# A nanobody against an NTF2 family protein

The starting design was a 123-residue nanobody (VHH) that lay across a helix and a neighbouring loop of its target, a nuclear transport factor 2 (NTF2) family protein from Actinomycetes. All structures and binding outcomes described here were computed, and none came from an assay.

Target sequence: MSTSTVPAIQRWHDLVQSPDTEALRDLLDDDVVFRSPAMYAPKHGKDQAETFLWAALQVLAPTLRYHQEWLDGDSAVLLFTADVNGLEVSGVDIVRWNSADRFTEFTVMIRPLKGLESVVGAIGAQLEAVQ

Starting nanobody: QVQLQESGGGLVQAGGSLRLSCTASGRTSSIKLYGWFRQAPGKEREFVATVMARADITDYADSVKGRFTISRDNAKNTVYLQMNSLKPEDTAVYYCAASLKYLFGIPGRGRYWGQGTQVTVSS

Residues are numbered sequentially along each chain, without an antibody numbering scheme.

The nanobody's CDR3 ran along the target helix: Lys101 formed a salt bridge with Glu117, Tyr102 covered Gly121, Gly124 and Glu128, and Leu103 touched Glu117 and Val120. In CDR2, Met52 and Arg54 met the same helix around Glu128, while Ile57, Thr58 and Asp59 engaged the target loop between Met39 and Lys43. Framework residue Phe47 rested against the target's Tyr40.

Each variant was built on, and compared with, the best design up to that point, called the reference. All changes were in the nanobody.

## CDR3 along the target helix

The first change, p.Leu103Thr, was predicted to improve binding. Leucine had leaned on the target's Glu117 and Val120. Threonine kept the Val120 contact and added a hydrogen bond to the backbone of target Ala38. With both a methyl and a hydroxyl group, it probably suited a spot where a nonpolar side chain lay close to polar backbone. This variant became the reference.

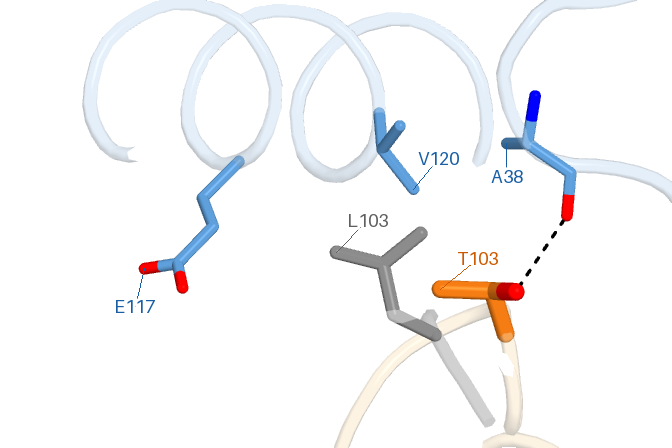
The p.Leu103Thr change beside target Ala38, Glu117 and Val120, with the old side chain in gray, the new one in orange and target residues in blue. In every panel, a dashed line is a polar contact in that particular model; the discussion ignores those that don't recur across predictions.

With p.Tyr102Asn, computed binding went down sharply. Tyrosine had spread over target Gly121, Gly124 and Glu128, and hydrogen-bonded to the last of these. The asparagine variant could not be placed reliably on the target. Glycines leave a shallow, open patch on a helix, which a short amide was probably unable to cover. The reference kept its tyrosine.

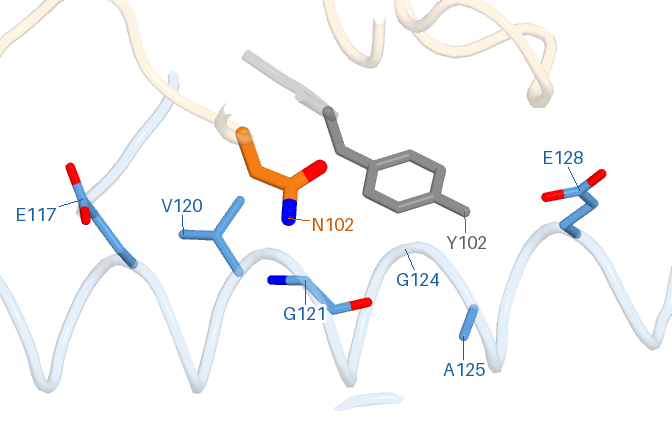
The p.Tyr102Asn change with the target helix from Glu117 to Glu128.

The variant p.Tyr102Leu was also far inferior by the score and was dropped. It too gave no dependable binding pose. Leucine offered a nonpolar surface, but neither the flat ring that had covered the glycines nor the hydroxyl that had reached Glu128. Hydrophobicity alone did not appear to be enough.

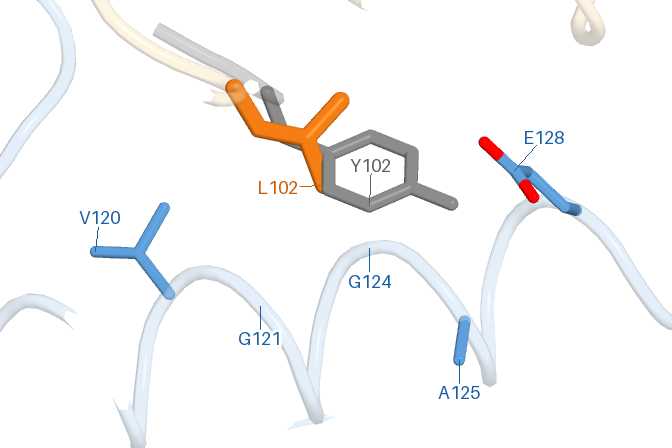
The p.Tyr102Leu change near target Val120, Gly121, Gly124 and Glu128.

Further along CDR3, p.Ile106Asp was predicted to impair binding and was not kept. Isoleucine had touched target Glu117 and Val120, whereas aspartate set a negative charge close to that of Glu117. Repulsion was the likely cost. The salt bridge from nanobody Lys101 to Glu117 also disappeared, as did the contacts of Met52 with target Glu128 and Thr103 with target Val120.

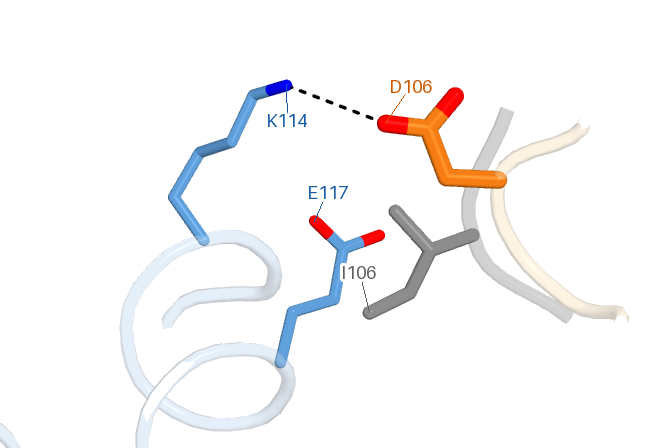
The p.Ile106Asp change near target Lys114 and Glu117, with the old binder laid onto the new pose.

A variant combining p.Tyr102Phe and p.Gly105Ala outperformed the reference in silico. Phenylalanine covered the same three target residues as tyrosine, without the hydrogen bond to Glu128. Alanine reached target Tyr40, where glycine had made no lasting contact, while nanobody Met52 lost touch with Glu128. Neither change could be credited alone, but the tyrosine hydroxyl seemed dispensable in this setting. Both were carried forward.

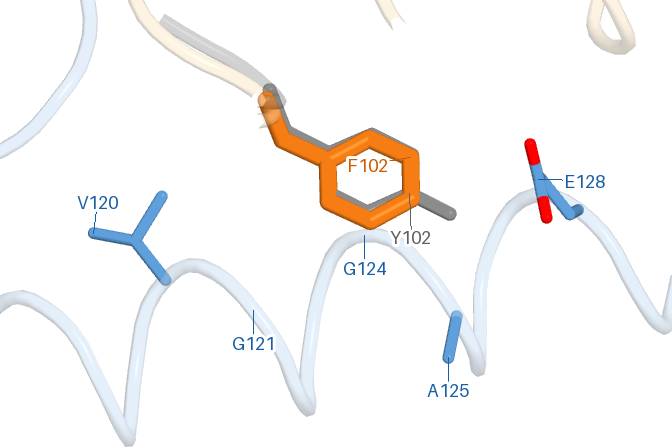
The p.Tyr102Phe change beside target Gly121, Gly124 and Glu128.

Together, p.Ile57Leu in CDR2 and p.Phe102Pro in CDR3 were predicted to be severely damaging. Ile57 had rested on target Phe52 and Phe102 on the helix, but the variant had no convincing pose. Proline removed the aromatic ring and restricted the backbone, making it a plausible culprit, although the leucine may have contributed. Both changes were discarded.

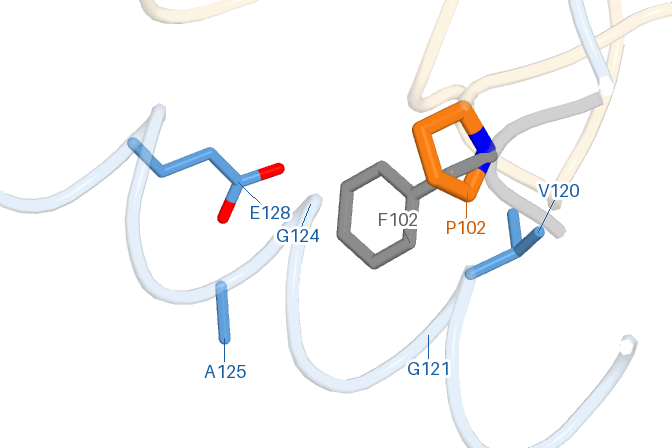
The p.Phe102Pro change with target Val120, Gly121, Gly124, Ala125 and Glu128.

## The far end of CDR3

The change p.Arg111Gln was predicted to be tolerated, with essentially no gain or loss. Neither arginine nor glutamine made a persistent contact with the target, so this positive charge seemed to matter little to the interface. The reference stayed as it was.

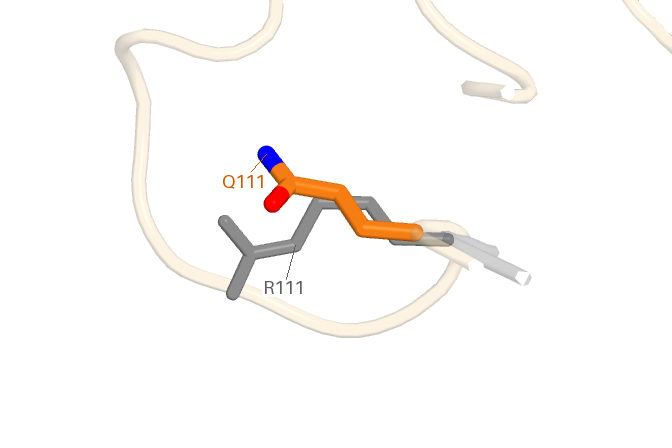
The p.Arg111Gln change, with no target residue close enough to be drawn.

Next door, p.Gly110Phe was predicted to be advantageous. Neither residue contacted the target steadily, but the interface shifted elsewhere. Nanobody Lys32 gained a salt bridge with Glu128, Met52 returned to Glu128, and Ile57 regained target Met39. Two salt bridges were lost, from nanobody Asp59 to Lys43 and from Lys101 to Glu117, along with the contact of Phe102 with Gly121. Replacing a flexible glycine may have reshaped CDR3, though the contacts did not clearly explain the gain. This variant became the reference.

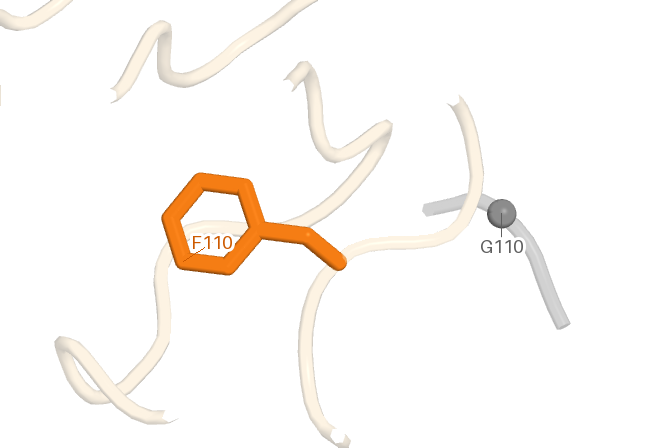
The p.Gly110Phe change, with the old binder laid onto the new pose and no target residue near enough to be drawn.

## The target loop and the helix face

Computed binding fell steeply with p.Asp59Ile, and the change was dropped. In CDR2, aspartate had nestled against target Met39 and Tyr40 and hydrogen-bonded to the backbone of Tyr40 and Ala41. With isoleucine, no reliable pose emerged. A carboxylate can accept hydrogen bonds from backbone NH groups and a hydrocarbon side chain cannot, so the variant probably lost an anchor on this loop.

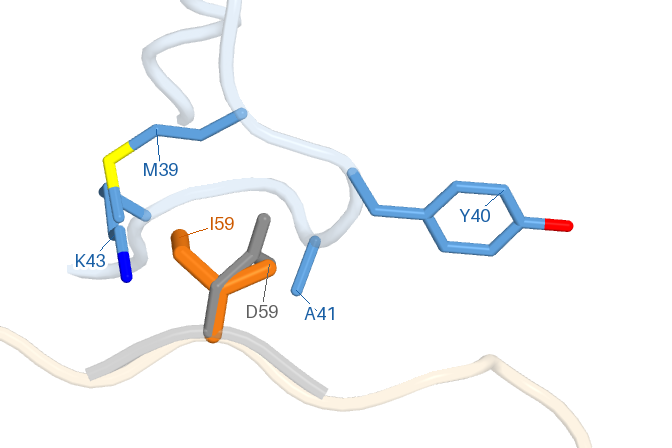
The p.Asp59Ile change near target Met39, Tyr40, Ala41 and Lys43, with the variant laid onto the earlier design's pose.

Back in CDR3, p.Phe102Leu underperformed in silico and was set aside. Phenylalanine had by then come to cover target Gly124, Ala125 and Glu128, of which leucine reached only Gly124. Nanobody Met52 also lost its contact with target Leu127. This time leucine allowed a pose, but its branched shape again seemed a poor substitute for a ring.

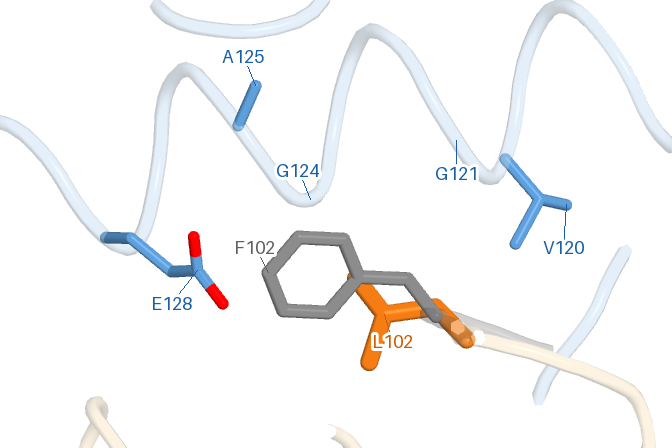
The p.Phe102Leu change beside target Gly124, Ala125 and Glu128.

The variant p.Phe102Ser was likewise inferior by the score. Serine touched only target Val120, giving up all three of the ring's contacts. It was presumably too small to span the patch, and Phe102 remained in the reference.

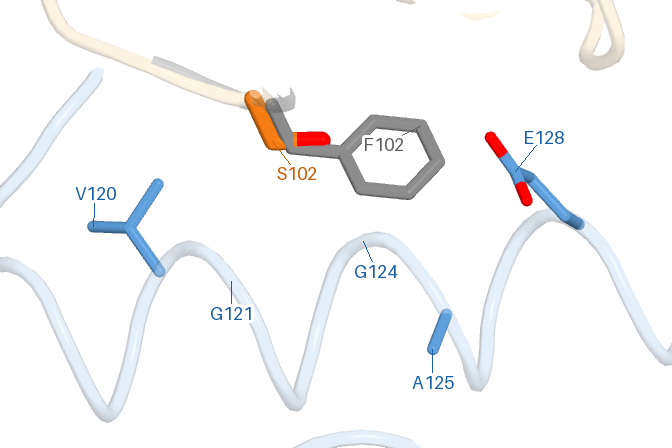
The p.Phe102Ser change near target Val120, Gly124, Ala125 and Glu128.

The pair p.Phe102Gly and p.Phe104Met was predicted to impair binding greatly. Phe104 had sat among target Ala38, Leu113, Leu116, Glu117 and Val120, a largely nonpolar site. Methionine only grazed Ala38, Leu113 and Glu117, while glycine at 102 merely brushed Val120. Nanobody Met52 also parted from Leu127, and Asp62 from Tyr40. Removing both rings probably left CDR3 with little hold on the helix, though their shares could not be separated. Neither change was kept.

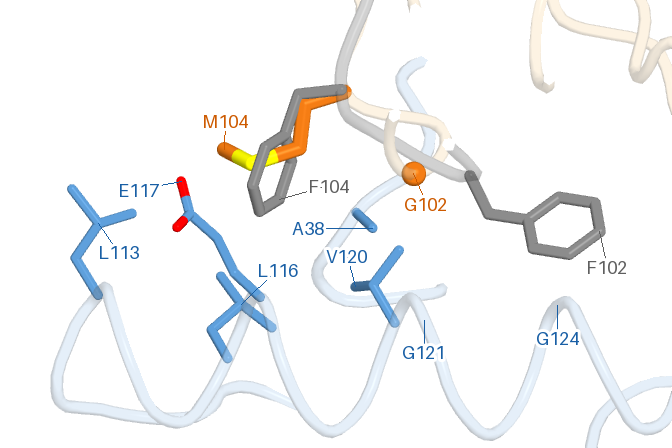
The p.Phe104Met and p.Phe102Gly changes with target Ala38, Leu113, Leu116, Glu117, Val120 and Gly124.

Combining p.Asp59Gly with p.Phe104Met also sent computed binding far down, and both were dropped. No trustworthy pose was found. Glycine had no side chain to bond with the backbone of target Tyr40 and Ala41, and flexible methionine may have filled the Phe104 site poorly. Since p.Phe104Met was never tried alone, its own cost remained unknown.

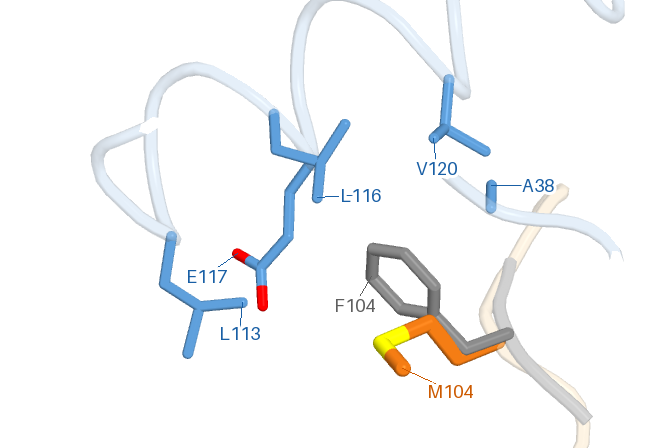
The p.Phe104Met change among target Ala38, Leu113, Leu116, Glu117 and Val120, with the variant laid onto the earlier design's pose.

## The tip of CDR2

With p.Ile57Val, computed binding was about unchanged. Valine, one carbon smaller and similarly branched, kept the contacts with target Met39 and Phe52. Target Tyr40 gained a contact from nanobody Ala105 and lost one from Asp62. The extra carbon seemed to add little, and the reference retained isoleucine.

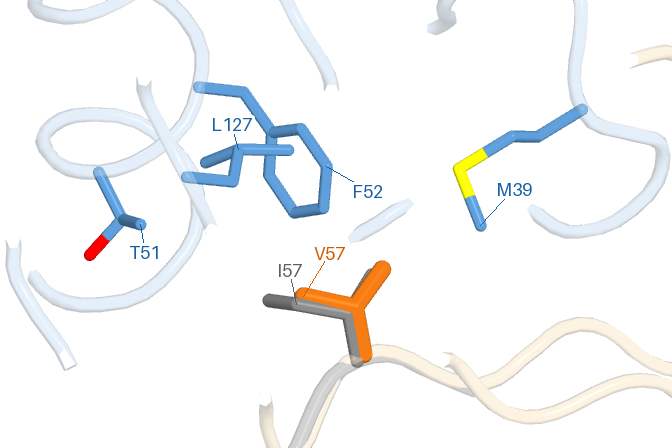
The p.Ile57Val change near target Met39, Thr51, Phe52 and Leu127.

The variant p.Arg54Pro underperformed heavily in silico and was not adopted. Arginine had lain against target Glu128 and formed a salt bridge with it, whereas the proline variant had no credible pose. The lost charge pair, a distorted CDR2 backbone, or both could have been responsible.

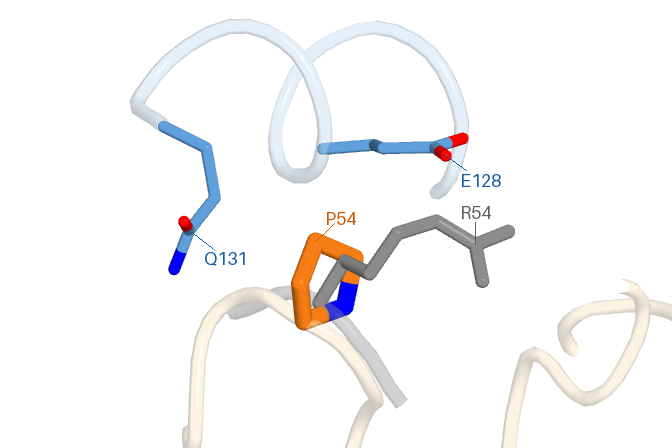
The p.Arg54Pro change near target Glu128 and Gln131.

## What the target asked of a binder

The best design overall carried p.Tyr102Phe, p.Leu103Thr, p.Gly105Ala and p.Gly110Phe. It was far superior to the start by the score, and its interface was predicted with confidence.

Final nanobody: QVQLQESGGGLVQAGGSLRLSCTASGRTSSIKLYGWFRQAPGKEREFVATVMARADITDYADSVKGRFTISRDNAKNTVYLQMNSLKPEDTAVYYCAASLKFTFAIPGRFRYWGQGTQVTVSS

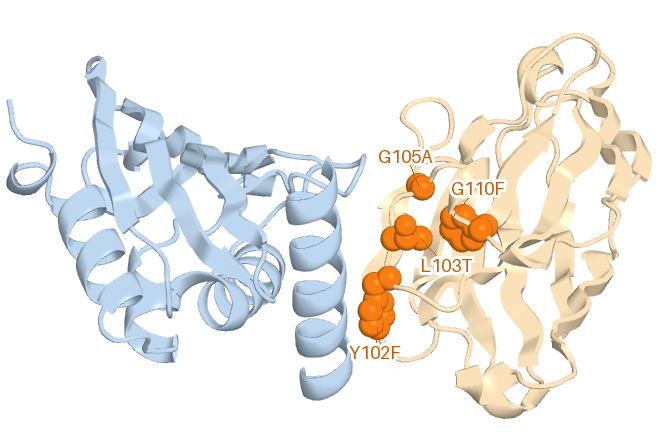
The whole final complex, with the target in pale blue, the nanobody in pale orange and the side chains that differ from the start as orange spheres.

On the helix, the predictions favored an aromatic ring at nanobody position 102, over target Gly124, Ala125 and Glu128. Phe104 filled the site around target Leu113, Leu116 and Val120, although its importance was never isolated. Positive side chains met the helix's glutamates, with nanobody Lys32 and Arg54 at Glu128 and Arg109 at Glu117.

At the target loop, the predictions favored Asp59 for its hydrogen bonds to the backbone, and accepted either isoleucine or valine at 57 against target Met39 and Phe52. Nanobody Phe47 and Asp62 rested on Tyr40. Threonine at 103 and phenylalanine at 110 were each favored too, although neither stood out as a direct contact in the final model.

The choices to avoid, by these predictions, were a non-aromatic residue at 102, a negative charge at 106 beside target Glu117, loss of the carboxylate at 59, and proline in place of Arg54.